Mutating an antibody Fv against a bacterial BAR domain-containing protein

Our target was a BAR domain-containing protein from a Deltaproteobacteria bacterium, possibly just one domain of it. The site was a group of helices and adjoining loops, rich in lysine, arginine and glutamate.

The target sequence was: MSERMKMLKEVAICADKFPKKTESLGGIATEAFGNKHKAQIKSLENIANTALKVSDVLDYIKRQTGKSEQDKRWKSKQLGERLLNEIREHLKKDRDTVCKRLNITAEENHLEVYLLLIREFVRQVVIHYEYEISKL

The starting antibody Fv was: VH: EVKLVESGGGLVKPGGSLKLSCTASGITFKNYASSWVRQIPEKRLEWVASITGEDETYYPDSVKGRFTISRDNVRNILYLQMSSLRSEDTALYYCARSALLLYWGQGTLVTVSS VL: DIVMTQAAFSNPVTLGTSASISCRSTKSLDGGGLKDFFYWYLQKPGQSPQLLIYQGSSRASGVPDRFSSSGSGTDFTLRISRVEAEDVGVYYCAQSEGFSVTFGGGTKLEIK

Backbone model:
């Protein structure tokens, strides 16, 4: 098994544990965005898929959450802050776990594991959002 | 088919306690927000408790400290533990699933009277 | 806290005509996307409440297009064109803010 295949397998193992958080956040996103504002959560997914650094994802969430009088949807039930906390705290710990298990020491490979985890986490949030919105 | 069924209502004296249950089929409580809403017969609806998918709980001031919402994910049951009951707690109690209150049960009647 | 106010009764309507149900909030919903957290529920006789309108104006699944919601500021209206017998019941507006939900007192729709 290639080194990249081992990395992807370990990321997938971590991702199997995401549903508690991603189902909850998908429900919160359904309430915040409904059918009218799908573009905002879809934009997060697109950014996660194309980001070359973690700050691209974090900065998008911060910008959306920081919009004040016009749009409090990302503040609804602390959606934005919850997403930031998951990325900065829990997915960072998952990255460290994967990297330790695979004896990965190079910084660029730590970044790649982290971005893979973020992409999978955001993908699951969006899937659960779409599933919940389909019931409405 | 989604079905929510409340139970455990009844007559209780002021100061007493009662534990309501809500069973669900066709839908799970695990990882999702759920709420209890009460209705004074033929009058207004009042939200009384919510639990998030991450087990955080929220209550209005009218019941805070007296009511506790909880969830058994294995048995798929939502609970409302009520204590220090007052006459103004007399109502039909509904469980509802989702933050949009999309699914509702039929309600269970709680009567608080001497 | 936001208080939602409704008249207890609508004017009785003839089947096939339009009805309007009003809801007034103590706080303007124009700012902060608060209109996205405004809802309508219907409670038919002997039944539990059911969601009609979410996100201010989006119809829930299975709700006919003769139901519509509009409004701004503190004043909101549910309109029902071509009222049918099955529309009888009590209509509740609701507003959520965080995890709190506040319901209006309900308006009973009556048929002549």
């Amino acid at each position: 098994m290639s080194e990249r295949m081992k990395m992807l397998k370990e990321v997938a193992i971590c991702a199997d544990k995401f549903p508690k958080k991603t189902e909850s956040l998908g429900g919160i996103a359904t309430e915040a965005f409904g059918n009218k504002h799908k573009a905002q959560i879809k934009s997060l997914e697109n950014i996660a898929n194309t980001a070359l650094k973690v700050s691209d994802v974090l900065d998008y969430i911060k910008r959306q959450t920081g919009k004040s009088e016009q749009d409090k949807r990302w503040k609804s039930k602390q959606l934005g802050e919850r997403l930031l906390n998951e990325i900065r705290e829990h997915l960072k710990k998952d990255r460290d776990t994967v990297c330790k298990r695979l004896n990965i020491t190079a910084e660029e490979n730590h970044l790649e594991v982290y971005l893979l985890l973020i992409r999978e986490f955001v993908r699951q949030v969006v899937i659960h959002y779409e599933y919940e919105i389909s019931k409405l | 088919e989604v079905k929510l069924v409340e139970s455990g209502g009844g007559l209780v004296k002021p100061g007493g306690s009662l534990k309501l249950s809500c069973t669900a089929s066709g839908i799970t409580f695990k990882n999702y927000a759920s709420s209890w809403v009460r209705q004074i017969p033929e009058k207004r609806l009042e939200w009384v408790a919510s639990i998030t998918g991450e087990d955080e709980t929220y209550y209005p001031d009218s019941v805070k400290g007296r009511f506790t919402i909880s969830r058994d994910n294995v048995r798929n049951i939502l609970y409302l533990q009520m204590s220090s009951l007052r006459s103004e707690d007399t109502a039909l109690y509904y469980c509802a699933r989702s933050a949009l209150l999309l699914y509702w049960g039929q309600g269970t009647l709680v009567t608080v009277s001497s | 806290d936001i208080v939602m106010t409704q008249a207890a009764f609508s004017n009785p309507v003839t089947l096939g005509t339009s009805a309007s149900i009003s809801c007034r909030s103590t706080k303007s919903l124009d700012g902060g996307g608060l209109k996205d957290f405004f809802y309508w529920y219907l409670q038919k006789p002997g039944q539990s409440p059911q969601l009609l309108i979410y996100q201010g104006s989006s119809r829930a699944s299975g709700v006919p297009d003769r139901f519509s919601s509009s409004g701004s500021g503190t004043d909101f209206t549910l309109r029902i064109s071509r009222v049918e017998a099955e529309d009888v019941g009590v209509y509740y507006c609701a507003q959520s803010e965080g995890f709190s939900v506040t319901f209006g007192g309900g308006t009973k729709l009556e048929i002549k």

The structures were computed rather than measured, so every effect on binding described here is a prediction. Antibody residues carry HC or LC for the heavy or light chain, unprefixed residues belong to the target, and numbering runs sequentially along each chain.

At the start, the heavy chain met the helical stretch from K20 to E31, along with R82 and the target's C-terminal end. The light chain mainly covered A32 to H37 and E69 to K77. Each mutant was made from, and compared with, the best design up to that point, which I'll call the reference.

Let's begin with LC G98F, which was predicted to impair binding. This glycine in CDR-L3 only grazed K77, and the phenylalanine did no more. The ring earned no new contact, and the loop may have missed the backbone freedom of glycine. The starting design remained the reference.

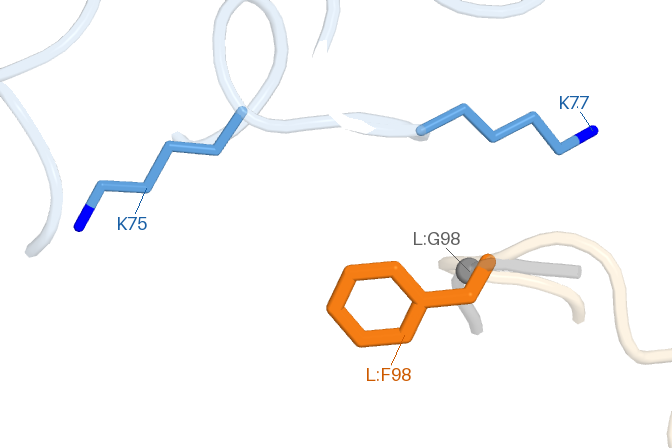
LC G98F is shown near K75 and K77, with the old side chain in gray, the new one in orange and target residues in blue. Only one of the repeated predictions is pictured each time, with dashes for its possible hydrogen bonds; the text follows the consensus of the predictions, so the two can differ.

LC F37I, in CDR-L1, was predicted to impair binding severely and was dropped. The phenylalanine had rested against A32 and S76, whereas the isoleucine found no lasting contact. Both are hydrophobic, so this spot probably depended on the reach and flat face of the ring, which a shorter, branched side chain could not supply.

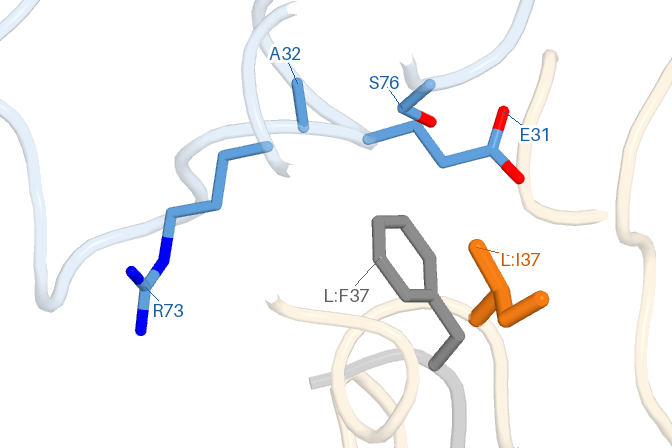
LC F37I is shown with E31, A32, R73 and S76.

In the same loop, LC G32L was predicted to improve binding, and it became the reference. The glycine had made backbone hydrogen bonds with E69 and K72, and the leucine kept a bond from its backbone to K72. Elsewhere, LC Y54 exchanged its hydrogen bond to N35 for contact with G34. These contacts did not clearly explain the gain, though replacing a glycine may have steadied a very flexible loop.

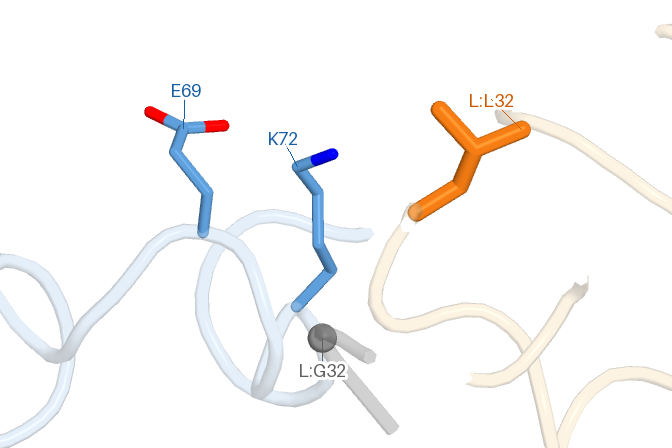
LC G32L is shown beside E69 and K72, with the old binder laid onto the new pose.

Next came HC Y58I + HC L100V, a pair predicted to impair binding. In CDR-H2, the isoleucine lost the tyrosine's faint contact with R82. In CDR-H3, the valine still lay against E31 and L136, as the leucine had. The light chain gained hydrogen bonds to E31 and N35, but these apparently did not compensate. Smaller side chains may have filled the interface less well, although I can't assign the loss to either mutation. Neither was kept.

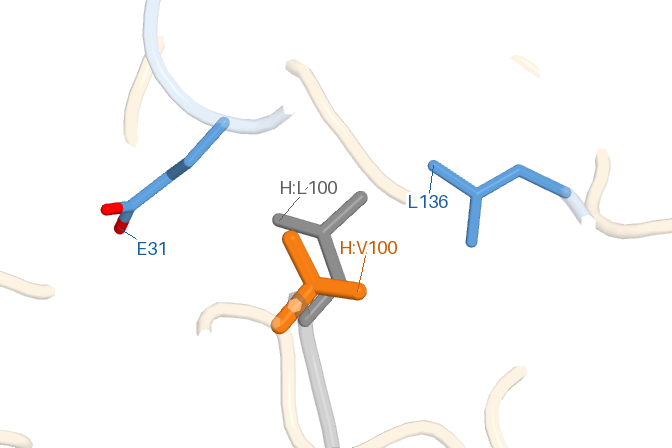
HC L100V is shown with E31 and L136.

With LC F99W, binding was predicted to improve, and the tryptophan joined LC L32 in the reference. Both rings at this CDR-L3 position leaned on K77. The broader indole plausibly offered more surface to the lysine's long aliphatic stem and a more electron-rich face to its charge. The gain came even though HC A99 lost contact with E31, and LC Y54 with G34.

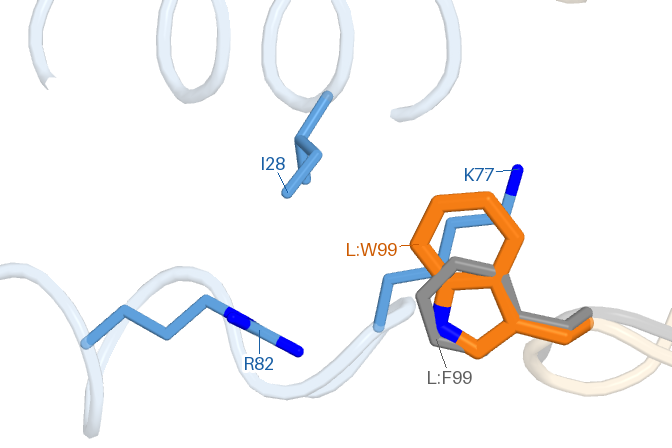
LC F99W appears among I28, K77 and R82.

HC G53F, in CDR-H2, was predicted to impair binding and was set aside. Where the glycine had only brushed K20 and S24, the ring pressed against S24, I28 and R82. But the neighboring HC E54 no longer lay against K21, and HC R97 lost its salt bridge to E132. My reading is that the added bulk made local contacts at the expense of the wider fit.

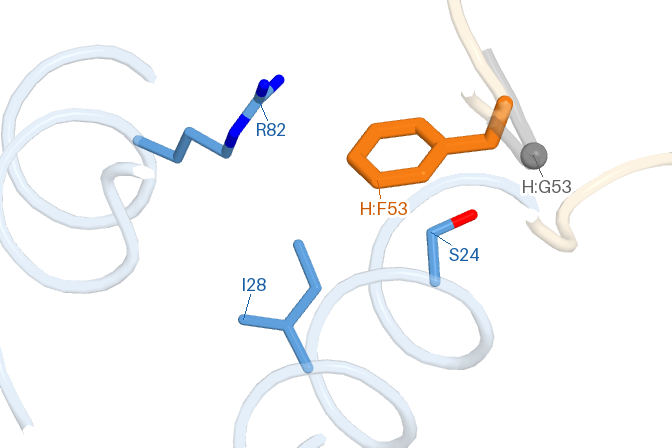
HC G53F is shown with S24, I28 and R82.

Back in CDR-L1, LC L32F was predicted to impair binding, so the leucine stayed. The phenylalanine spread across S68, E69 and K72 and made a backbone hydrogen bond with E69. However, its backbone bond to K72 disappeared, as did the bonds from LC G33 to E69 and from LC Q55 to E31. The extra surface may have been worth less than the backbone arrangement it disturbed.

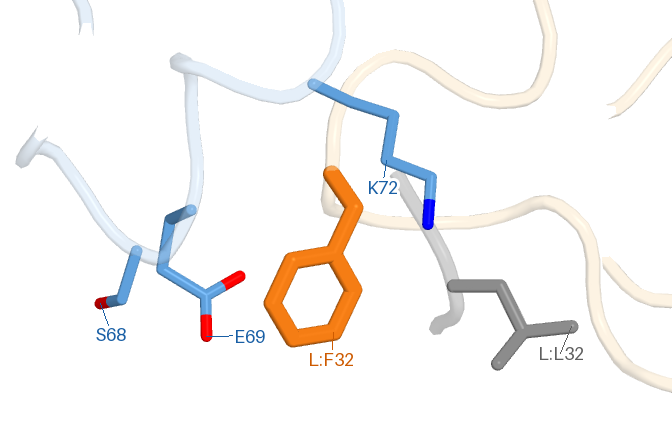
LC L32F is shown beside S68, E69 and K72, with the old binder laid onto the new pose.

LC D36N was predicted to impair binding by a wide margin and was discarded. In the reference, this CDR-L1 aspartate formed salt bridges with K36 and R73 and a hydrogen bond to H37. Asparagine held on to R73 alone, touching it and hydrogen bonding to it, and backbone bonds from LC L32 to K72 and LC Q55 to K36 also went. Because the two side chains are nearly the same shape, the likeliest cause was the loss of negative charge between basic residues.

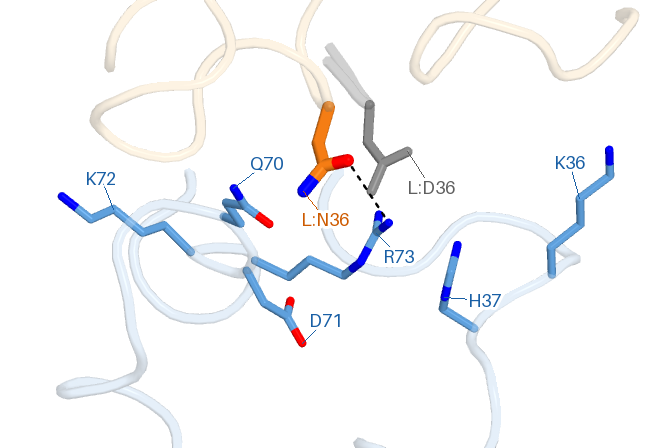
LC D36N is shown with K36, H37 and the stretch from Q70 to R73.

In CDR-H1, HC N31S was predicted to impair binding, leaving the reference unchanged. Serine reproduced the asparagine's contacts, lying against K20 and E23 and hydrogen bonding to E23 and the backbone of S24. The only visible loss was the close fit of HC E54 against K21, so the contacts explained little here.

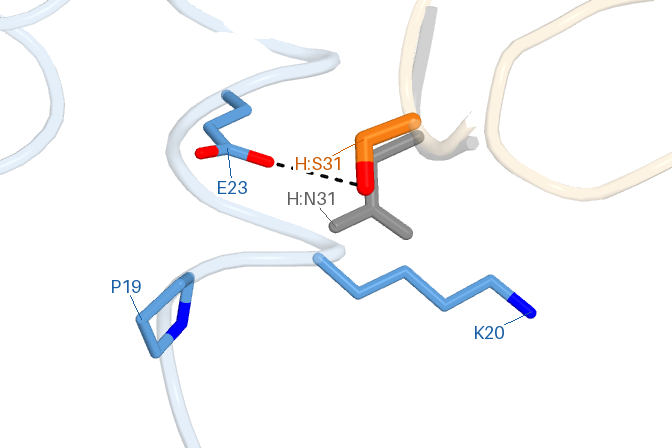
HC N31S appears next to P19, K20 and E23.

For LC S96L, the prediction was impaired binding, and the serine was retained. From CDR-L3, its hydroxyl had hydrogen bonded to E31, while the leucine merely sat against that glutamate. LC F37 also lost contact with R73. Covering a carboxylate with hydrocarbon while removing its polar partner is generally costly, and that may have happened here.

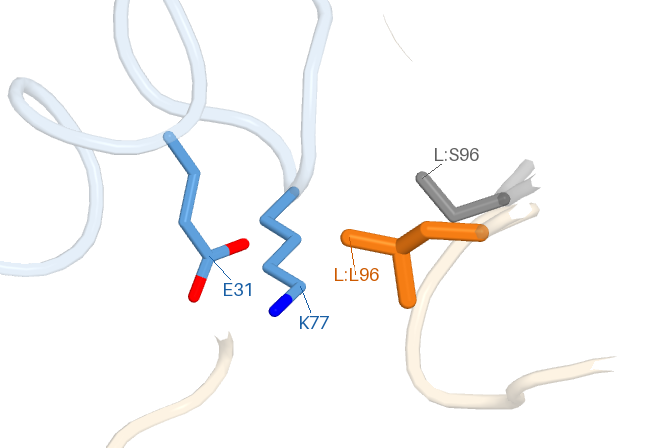
LC S96L is shown with E31 and K77.

The double mutant LC K35I + LC W99F was predicted to impair binding and was not carried forward. Neither lysine nor isoleucine at LC position 35 engaged the target consistently. The phenylalanine still met K77, but the contacts of LC G33 with E69 and LC F37 with R73 were lost. Undoing the earlier tryptophan gain was a plausible cause, although LC K35I was never tested alone.

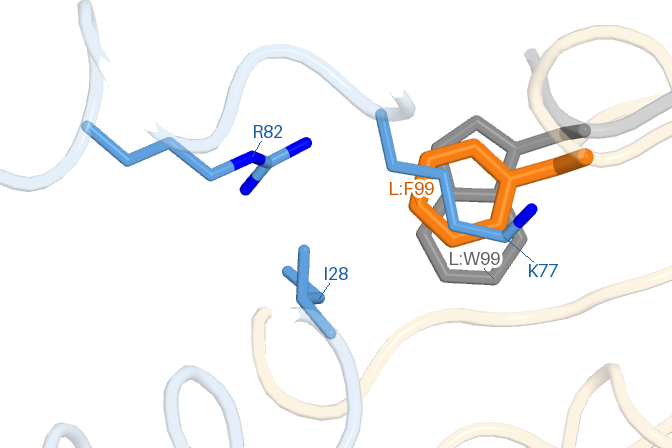
LC W99F is shown among I28, K77 and R82.

HC Y32D + HC L102I left predicted binding about the same, and the reference stood. The CDR-H1 tyrosine had lain against E23 and E132, whereas the aspartate put a negative charge near E132. In CDR-H3, the isoleucine kept the leucine's contact with L136 but not K135, and HC R97 lost its salt bridge to E132. New hydrogen bonds may have offset all this, linking HC Y58 to R82, LC G33 to K72 and LC Y39 to E31.

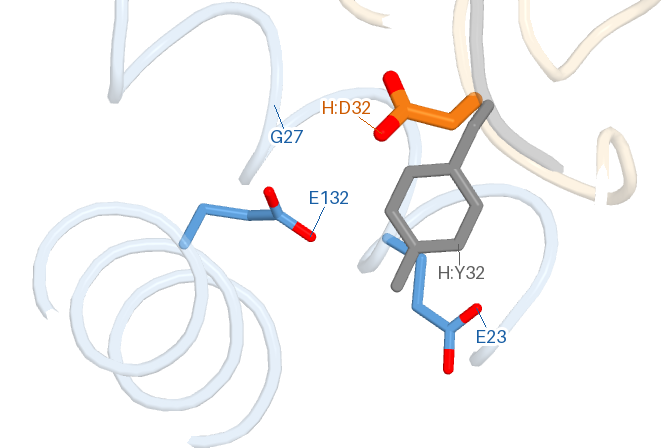
HC Y32D is shown with E23, G27 and E132.

Together, HC A33E + HC A99N were predicted to improve binding, and both entered the reference. The CDR-H1 alanine had made no stable contact, but the glutamate reached K77 and formed a salt bridge, despite coming close to the like charge of E31. The CDR-H3 alanine had only skimmed E132 and L136, while the asparagine settled against G27 and E31. Longer, polar side chains thus seemed to put underused positions to work, though I can't say which mattered more.

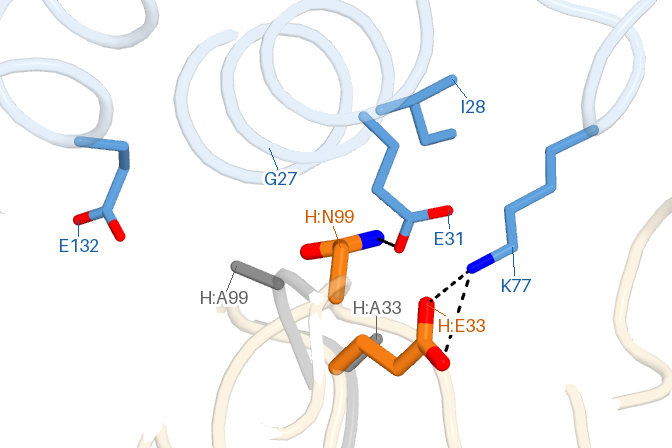
HC A33E + HC A99N are shown with G27, I28, E31, K77 and E132.

HC E56S made little difference to predicted binding and was not adopted. The glutamate in CDR-H2 had formed a salt bridge with R82, and the serine had no regular partner. Perhaps that bridge was dispensable because HC E54 also paired with R82.

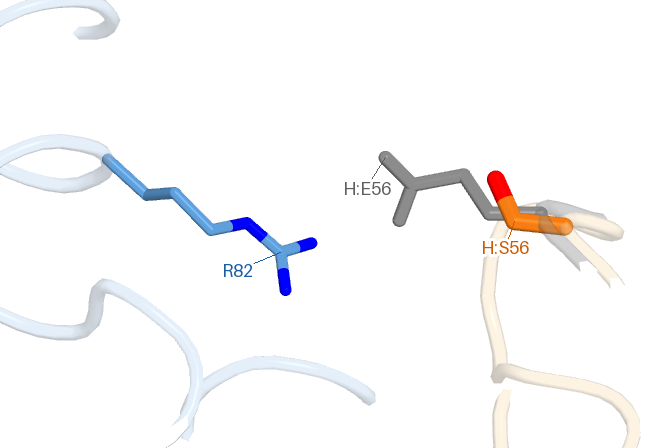
HC E56S is shown beside R82.

Binding was predicted to be impaired by HC E54W + LC Y54I, so neither mutation was kept. The tryptophan covered K21, S24, L25, I28 and R82, but gave up the glutamate's salt bridges to K21 and R82. In the light-chain framework, the isoleucine preserved the tyrosine's contact with L136 but lost its hydrogen bond to N35, and the bonds from LC Q55 shifted along the target backbone. Either polar loss could have outweighed the added surface.

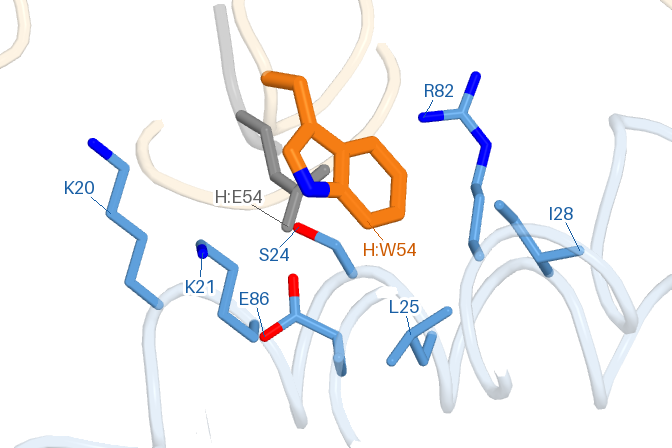
HC E54W appears with K20, K21, S24, L25, I28, R82 and E86.

HC D55N was predicted to leave binding essentially unchanged, and the aspartate stayed. Its salt bridge from CDR-H2 to K20 vanished, and the asparagine made no persistent contact. The same substitution had been very costly at LC D36. A lone bridge to a flexible lysine was probably worth much less than a charge held within a network of partners.

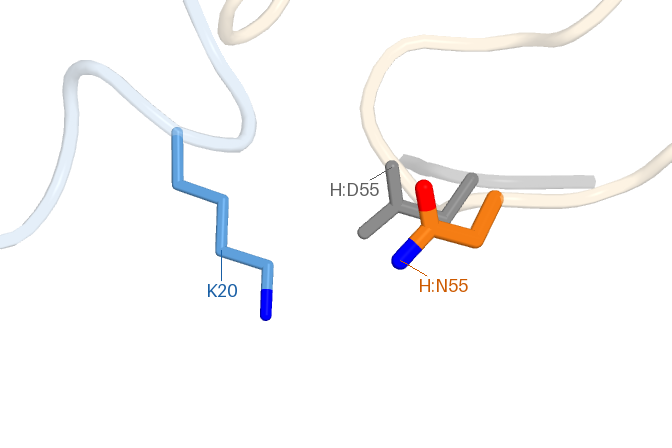
HC D55N is shown beside K20.

The best design overall therefore carried HC A33E + HC A99N + LC G32L + LC F99W. It was predicted to bind far better than the starting Fv, and its interface was modeled with confidence.

Its sequence was: VH: EVKLVESGGGLVKPGGSLKLSCTASGITFKNYESSWVRQIPEKRLEWVASITGEDETYYPDSVKGRFTISRDNVRNILYLQMSSLRSEDTALYYCARSNLLLYWGQGTLVTVSS VL: DIVMTQAAFSNPVTLGTSASISCRSTKSLDGLGLKDFFYWYLQKPGQSPQLLIYQGSSRASGVPDRFSSSGSGTDFTLRISRVEAEDVGVYYCAQSEGWSVTFGGGTKLEIK

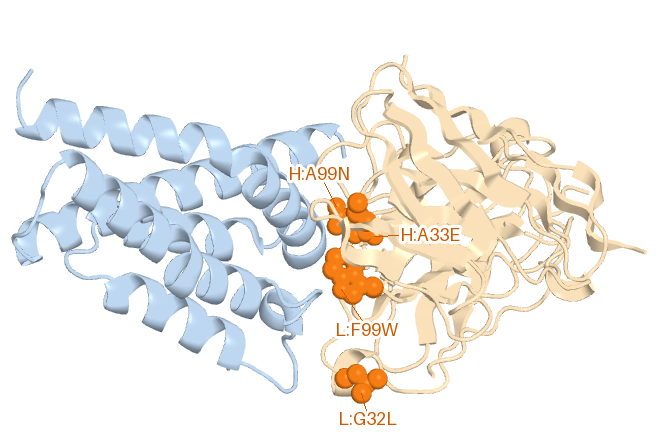
The whole final complex is shown with the target in pale blue, the binder in pale orange and the side chains that differ from the start as orange spheres.

So what did this target want from a binder? The predictions most strongly favored a negative charge at LC 36, facing K36, H37 and R73, and an aromatic ring at LC 37, against A32 and S76. Around K77, they favored tryptophan at LC 99, along with glutamate at HC 33 in combination with asparagine at HC 99. They also preferred leucine to glycine or phenylalanine at LC 32, a small hydrogen bond donor at LC 96, and asparagine to serine at HC 31. The acidic side chains at HC 55 and HC 56 could each be replaced at little predicted cost.

The changes to avoid, by these predictions, were neutralizing LC D36, removing the ring of LC F37, replacing the hydroxyl partner of E31 at LC 96 with hydrocarbon, and putting phenylalanine in place of HC G53 or LC G98. Trading the polar contacts of HC E54 and LC Y54 together for hydrophobic ones was also disfavored. On this highly charged surface, touching more of the target was not enough, and the models tended to favor added bulk only where most of the surrounding polar network survived.